Side-chain substitutions in a minibinder against ribosomal protein uS17

The target is the bacterial small ribosomal subunit protein uS17.

Target sequence: MAELQKDTSAATRGENLQRHSRKTRVGMVVSDKMQKTVVVSIERRVQHPVYGKMVRRTKKLKAHDEQNEAKTGDTVRIMETRPLSKDKRWRVVEIIERAR

Starting minibinder sequence: DIIEFYYKVVKYFEEKGDTFYVEIVKRIGARAEKKVIKVLKNPGLSKKEKREEVKKILKKAKEKIVRVVEIVMESEDD

Co-folded model of the target and the binder:
């Protein structure tokens, strides 16, 4: 609680509560070669900047995997978290389906 | 009925063009089918034990598919 004053003073229910703004995604692990880190592929809908219609884009995210449990091909749930490194802002919270 | 639910979910994602999530749901179904077949072929289980284990496998598969659908639908509202 004492550290919340520098979080832009957004003490209302939605602006500073990280667990309420923490997003989760379903994706597939595409790399497990790093220690405590997996690369997870997700699909997003984005509006095409020229044509205006919605298109689907694949995005790869680094997610923390403390136990090195997730393996390539697994379907996982990842959750947005505080930055754990320069480009790692997700963590694996659940393995929904294993490849093997 | 789990089979009816499975096809409704596959249809839901197919109609939206979400082929990525169609594949995820199909993998869950395929793994559950393999587990069911393995149980039915196990000579060490009684008929009652086979029915109970199949029900457990299908319940778990449904729960996984529901979880995928819930997360994907919630993320679309982000």
């Amino acid at each position: 609680m004492a550290e919340l004053q520098k979080d832009t003073s957004a003490a209302t229910r939605g602006e500073n509560l990280q667990r309420h703004s923490r997003k989760t995604r379903v994706g597939m692990v595409v790399s497990d070669k790093m220690q405590k880190t997996v690369v997870v592929s997700i699909e997003r809908r984005v509006q095409h900047p020229v044509y205006g219609k919605m298109v689907r884009r694949t995005k790869k995210l680094k997610a923390h995997d403390e136990q090195n449990e997730a393996k390539t091909g697994d379907t996982v749930r990842i959750m947005e978290t505080r930055p754990l490194s320069k480009d790692k802002r997700w963590r694996v919270v659940e393995i929904i389906e294993r490849a093997r | 009925d789990i089979i009816e639910f499975y096809y409704k979910v596959v249809k839901y994602f197919e109609e939206k063009g979400d082929t990525f999530y169609v594949e995820i749901v199909k993998r869950i179904g395929a793994r559950a089918e393999k587990k069911v077949i393995k149980v039915l072929k196990n000579p060490g289980l009684s008929k009652k034990e086979k029915r109970e284990e199949v029900k457990k496998i299908l319940k778990k598969a449904k729960e996984k598919i529901v979880r995928v659908v819930e997360i994907v639908m919630e993320s679309e509202d982000d």

All structures and outcomes described here are model predictions, and none has been checked by experiment.

1. The substitution F20K, in helix 2 of the binder, is expected to reduce affinity relative to the starting design. F20 lies against target G27, I42 and E43. The lysine reaches target S41 and E43, with a hydrogen bond from its main chain to E43, but gives up G27 and I42. A positive charge beside the glutamate apparently cannot replace the broad, nonpolar face of the ring. The starting design remains the incumbent.

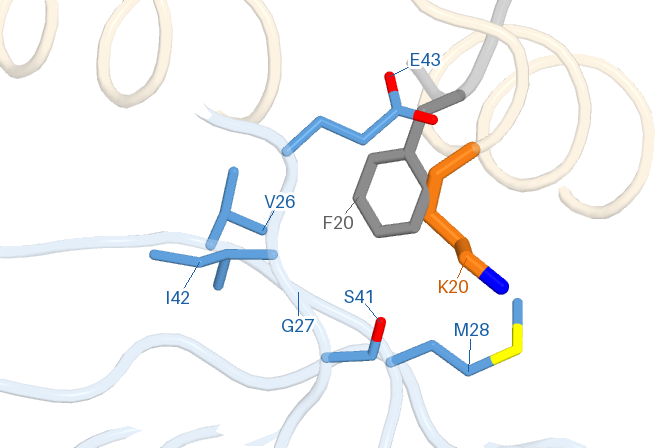
F20K near target G27, S41, I42 and E43, with the old side chain in gray, the new one in orange and target residues in blue. Here and below, any dashes link polar atoms that lie close in one sampled model; the description keeps to bonds found in a majority of the models.

2. With I71M, in binder helix 3, predicted binding is greatly reduced. I71 rests on target T24, R25, V26 and R77, whereas the methionine design cannot be placed reliably on the target, so its contacts are unknown. Both residues are hydrophobic, which suggests that the longer, unbranched shape of methionine is the difficulty. Isoleucine stays.

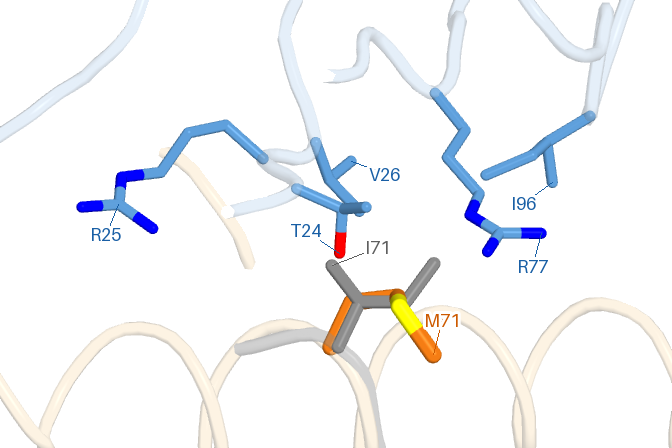
I71M, superimposed on the earlier design's pose, with target T24, R25, V26 and R77.

3. I71V, at the same position, is predicted to stabilize the complex. Valine preserves the contacts with target T24, R25, V26 and R77. Elsewhere, binder V68 meets target V26 and binder Y21 hydrogen-bonds to the main chain of target E43, while binder D18 loses its packing against target R56. A compact, branched side chain seems to suit this site, perhaps letting the neighbours settle in this background. This design becomes the incumbent.

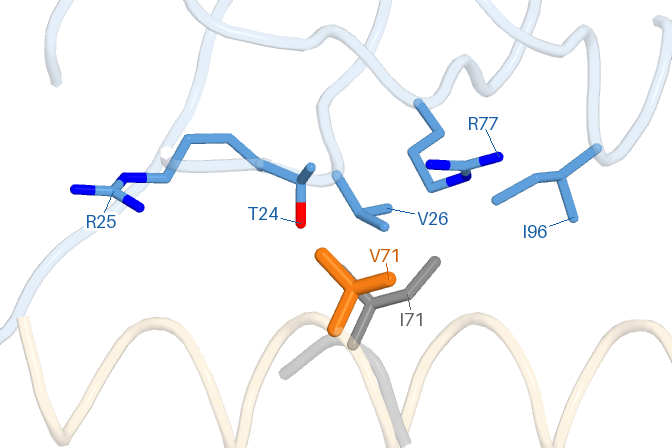
I71V with target T24, R25, V26, R77 and I96.

4. The design carrying S75Y, near the end of binder helix 3, is expected to be a much weaker binder. S75 touches target R25 and hydrogen-bonds through its main chain to target R44. Tyrosine lies against both arginines but lacks that bond, and binder Y21 and D78 lose their contacts with target E43 and K23, respectively. Aromatic rings often pair well with arginine, but here the bulk probably displaces the surrounding interface. Serine is retained.

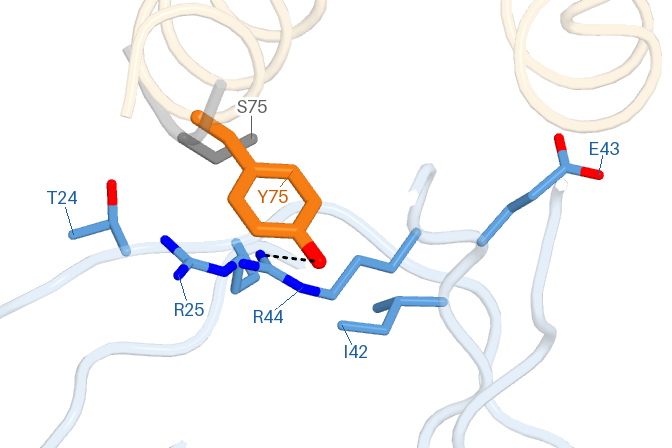
S75Y with target T24, R25, E43 and R44.

5. D18S, in the loop between binder helices 1 and 2, is expected to enhance affinity. The aspartate sits close to target E43, placing negative charges side by side. Serine instead hydrogen-bonds to E43 and nestles against target R56. Binder F20 also reaches target S41, and binder E76 forms a salt bridge with R56, although binder G17 loses its main-chain bond to that arginine. Exchanging repulsion for a hydrogen bond is the likely benefit, and the incumbent now carries both D18S and I71V.

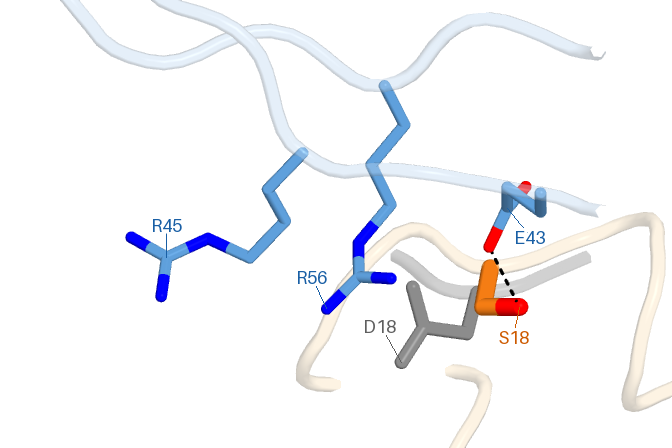
D18S with target E43, R45 and R56.

6. For K64A, in binder helix 3, predicted binding is essentially unchanged. The lysine touches target I96 and forms a salt bridge with target E97, while alanine merely rests against E97. Other contacts shift in both directions, with binder V72 gaining target V26 and binder V71 losing target T24. The salt bridge appears dispensable, or its loss is offset by these adjustments. The incumbent keeps K64.

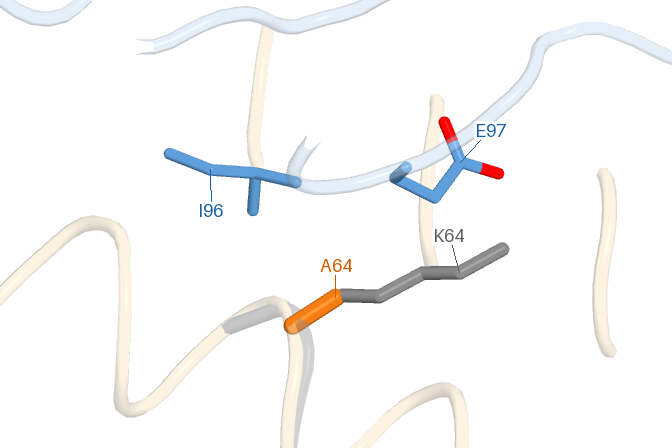
K64A with target I96 and E97, the old binder overlaid on the new pose.

7. K64T is predicted to destabilize the complex. Threonine touches both target I96 and E97 without the salt bridge, and binder Y21 loses its hydrogen bonds to the main chain of target V26 and E43. Since alanine is tolerated, the missing charge is an unlikely explanation. Branching close to the helix backbone may instead alter how the binder sits, and the substitution is dropped.

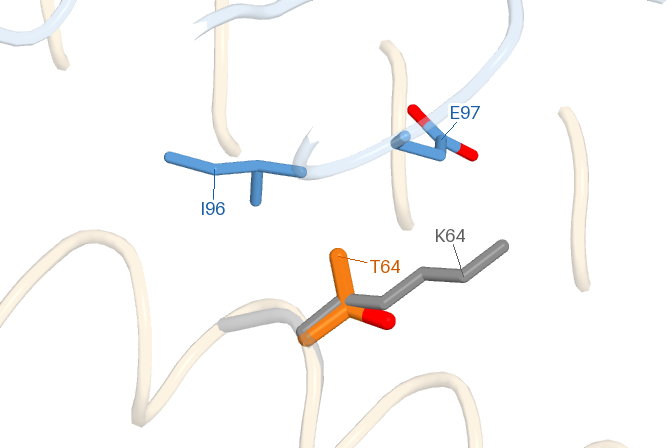
K64T with target I96 and E97, the old binder overlaid on the new pose.

8. Together, K16Y, I24T, K64I and S75I are expected to reduce affinity sharply. In the incumbent, the main chain of K16, in helix 1, bonds to target R56, and I24, in helix 2, touches target T75. K64 engages target I96 and E97, and S75 meets target R25. The new design has no dependable bound structure. Branching at 64 and bulk at 75 recall earlier losses, but no single substitution can be blamed, and none is kept.

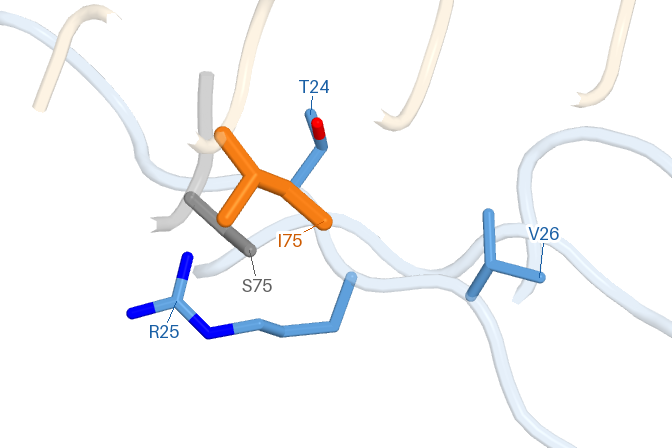
S75I with target T24, R25 and V26.

9. R27K, in binder helix 2, leaves predicted binding about the same. Arginine lies against target M28, whereas lysine only grazes M28, G73 and E97 of the target. The charge is conserved, and the closer contact with M28 seems to contribute little. The incumbent stands.

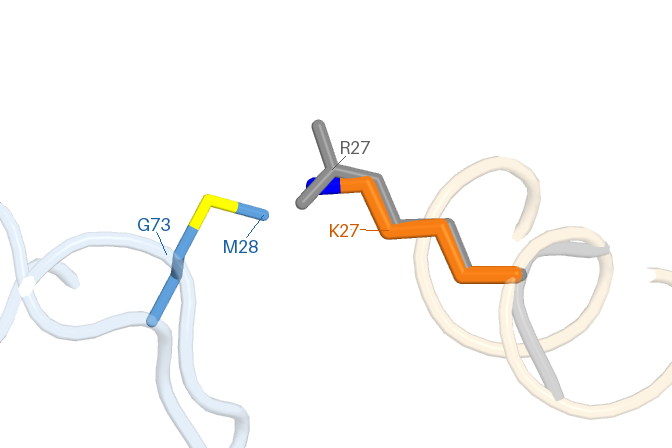
R27K with target M28 and G73, the old binder overlaid on the new pose.

10. The K16Q design is expected to bind about as well as the incumbent. Binder K16 makes a main-chain hydrogen bond to target R56 while bringing its own positive charge near that arginine. Glutamine keeps this bond, removes the repulsion and hydrogen-bonds to target R45 and R56. The contacts look more favorable and do not explain the absence of a gain. K16Q is not adopted.

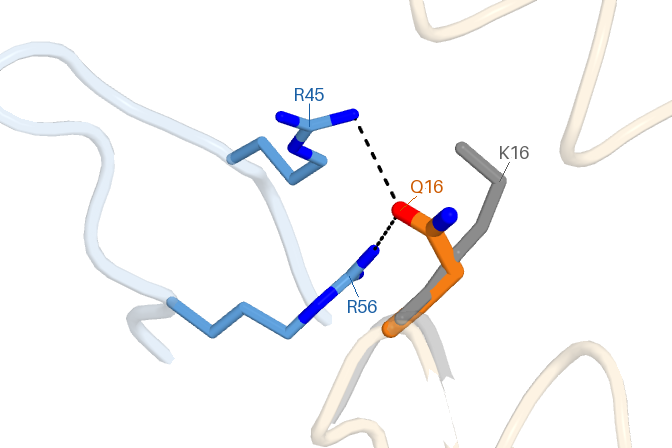
K16Q with target R45 and R56.

11. Predicted binding is greatly reduced by K64L. Leucine touches target E97, but loses the salt bridge and the contact with target I96. Binder R27 now pairs with E97, while binder V68 and V71 lose target V26 and T24, respectively, and binder Y21 loses its bond to target E43. Alongside the alanine and threonine results, this suggests that position 64 accepts a very small or a slender, flexible side chain more readily than a branched one. Lysine remains.

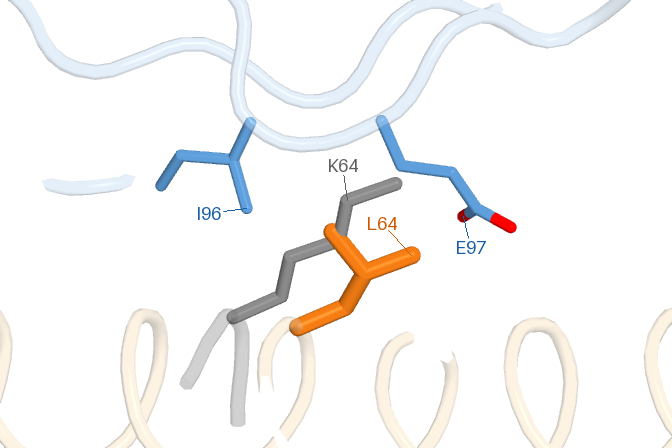
K64L with target I96 and E97.

12. R31S, in binder helix 2, is predicted to leave the stability of the complex about unchanged. The arginine forms a salt bridge with target E97, touches R98, and hydrogen-bonds to the main chain of R98 and R100. Serine offers only a hydrogen bond to E97. The arginine's network may be worth little because it largely involves the target's terminal loop, which is probably mobile. The incumbent keeps R31.

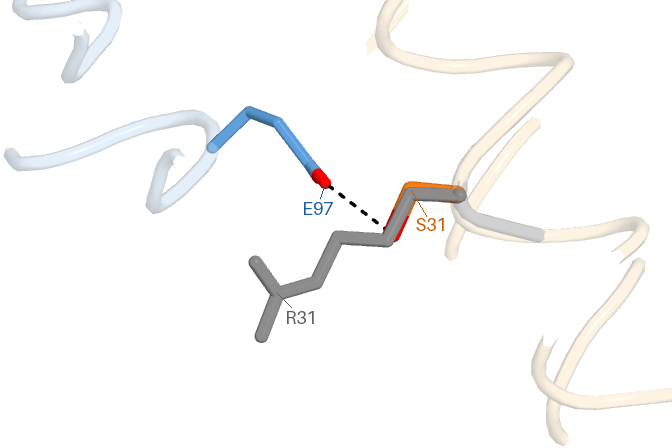
R31S with target E97, the old binder overlaid on the new pose.

13. The design combining E4A, K16L, K64A and V71I is expected to be a stronger binder. Position 4, in helix 1, has no persistent contact with the target before or after. L16 keeps the main-chain bond to target R56 and lies against it without the lysine's repulsion. A64 touches target I96 and E97, and the restored I71 meets V26, R77 and I96 of the target, where valine met T24, R25 and V26. Binder V72 gains target V26 as binder Y21 loses it.

K64A alone was neutral and valine previously outperformed isoleucine, so the gain may depend on the combination or on the substitutions at 4 and 16. All four pass into the new incumbent.

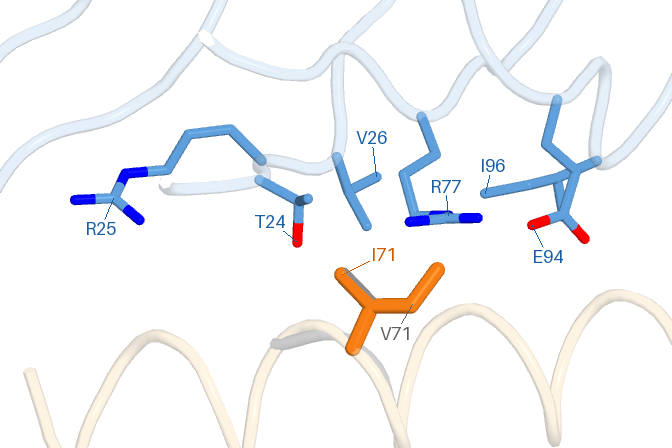
V71I with target T24, R25, V26, R77 and I96, the old binder overlaid on the new pose.

14. F20D, R31L, A64R and M73Q are jointly predicted to destabilize the complex. D20 hydrogen-bonds to target T58, but loses the ring's contacts with target S41 and I42 and brings a negative charge next to E43. L31 gives up the salt bridge with target E97, while R64 forms one. Q73, in helix 3, loses the methionine's contacts with target L4 and Q5. The loss of the ring is a plausible cause, given F20K, but is not isolated here. The incumbent is retained.

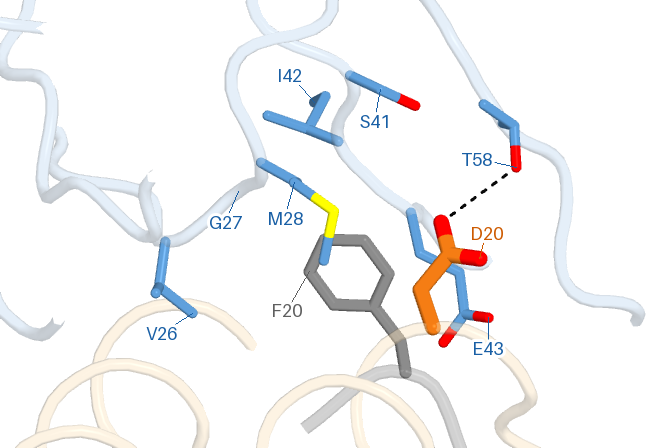
F20D with target S41, I42, E43 and T58.

15. With L16W, I28N, R31H and I71W, predicted binding is severely reduced. The original residues span the interface: L16 meets target R56, I28 and R31 in helix 2 meet target E97, and I71 meets target V26, R77 and I96. No trustworthy binding arrangement emerges for the new design. Tryptophan may overfill a site where methionine was already unfavorable, although the other substitutions could matter as much. All are discarded.

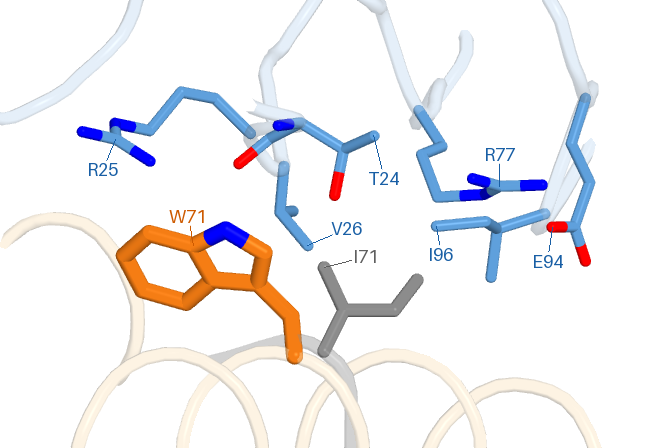
I71W, superimposed on the earlier design's pose, with target V26, R77 and I96.

16. The set F5Y, Y21W, V68I and M73F is expected to reduce affinity. Y5, in binder helix 1, gains contacts with target L4, D7 and T8, and W21 rests on target V26, which the tyrosine only brushes. However, I68 meets target T75 in place of V26 and I96, F73 keeps target Q5 but loses L4, and binder I71 also loses I96. Weaker packing of helix 3 may outweigh the additions, though their separate effects are unknown. The incumbent is unchanged.

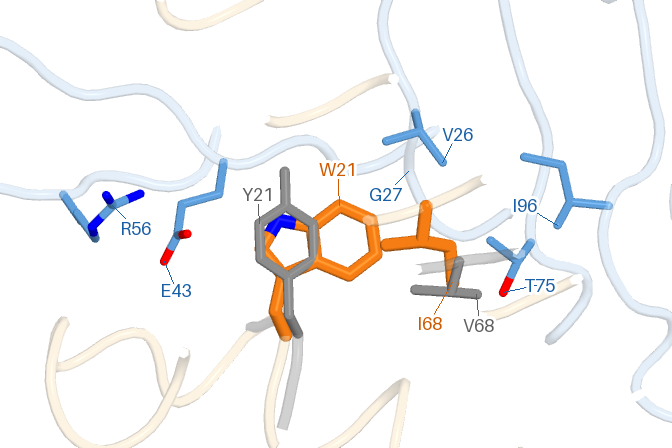
V68I and Y21W with target V26, E43, T75 and I96.

17. I28R, in binder helix 2, is predicted to destabilize the complex strongly. Like isoleucine, arginine lies against target E97, but it forms no salt bridge despite the complementary charge. Binder L16 loses its packing against target R56, binder R31 its bond to target G73, and binder I71 its contact with target I96. Such scattered losses suggest that a long, charged residue here disturbs the seating of the helices. I28 stays.

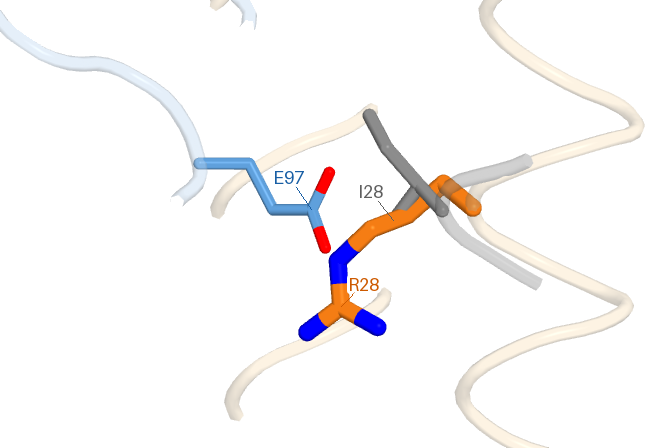
I28R with target E97.

18. For T19A, at the start of binder helix 2, predicted binding shows no clear change. Threonine and alanine both make only glancing contact with target E43, so this side chain probably contributes little to the interface. The incumbent keeps T19.

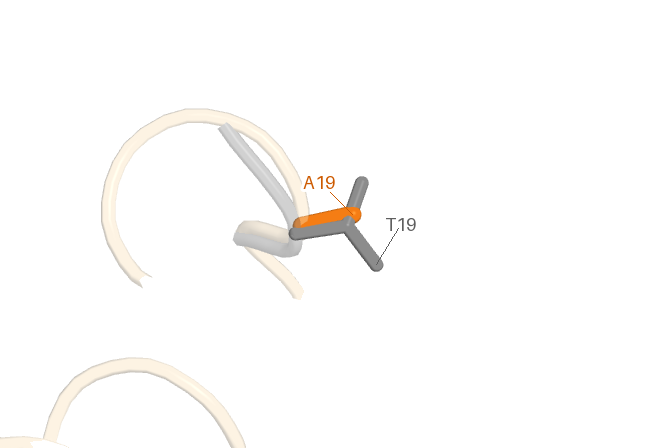
T19A, with no target residue near enough to be drawn.

The best design overall is design 13, which is expected to be a much stronger binder than the starting design and has a confidently modelled interface. It carries E4A, K16L, D18S and K64A, with position 71 returned to isoleucine.

Final minibinder sequence: DIIAFYYKVVKYFEELGSTFYVEIVKRIGARAEKKVIKVLKNPGLSKKEKREEVKKILKKAKEAIVRVVEIVMESEDD

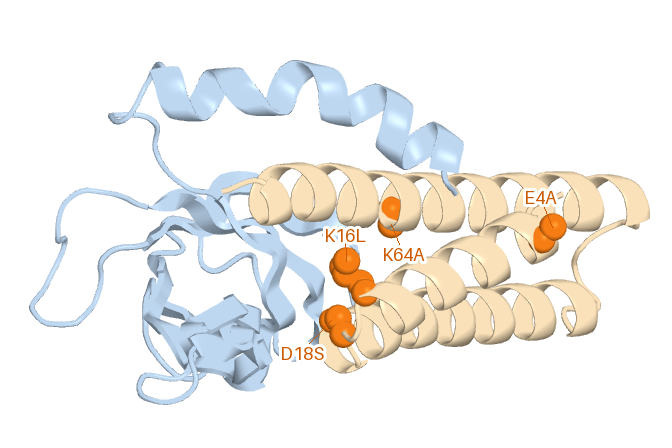
The whole final complex, with the target in pale blue, the binder in pale orange and side chains that differ from the start as orange spheres.

Against this target, the predictions favor compact hydrophobic side chains along binder helix 3. V68, I71 and V72 cover the patch around target V26 and I96. Position 71 accepts valine or isoleucine, depending on the background, whereas methionine is strongly disfavored. Position 75, beside target R25, does better with serine than with a bulky ring. Position 64 tolerates alanine or lysine, while the branched threonine and leucine are best avoided.

On the other side of the interface, the predictions favor phenylalanine at binder position 20, against target I42 and E43, and a small, neutral hydrogen-bonding residue at 18 in place of an acid. Position 16 bonds to target R56 through its main chain and accommodates lysine, glutamine or leucine. Position 28 favors isoleucine over arginine, despite the neighbouring target E97.

Binder R67, E76 and D78 form modelled salt bridges with target E94, R45 and R56, and R25, respectively, but their value is untested. The bridges from binder 31 and 64 to target E97 can each be removed at little predicted cost. Overall, the predictions favor preserving well-fitted nonpolar contacts and relieving the repulsion at target E43 over adding charge or bulk.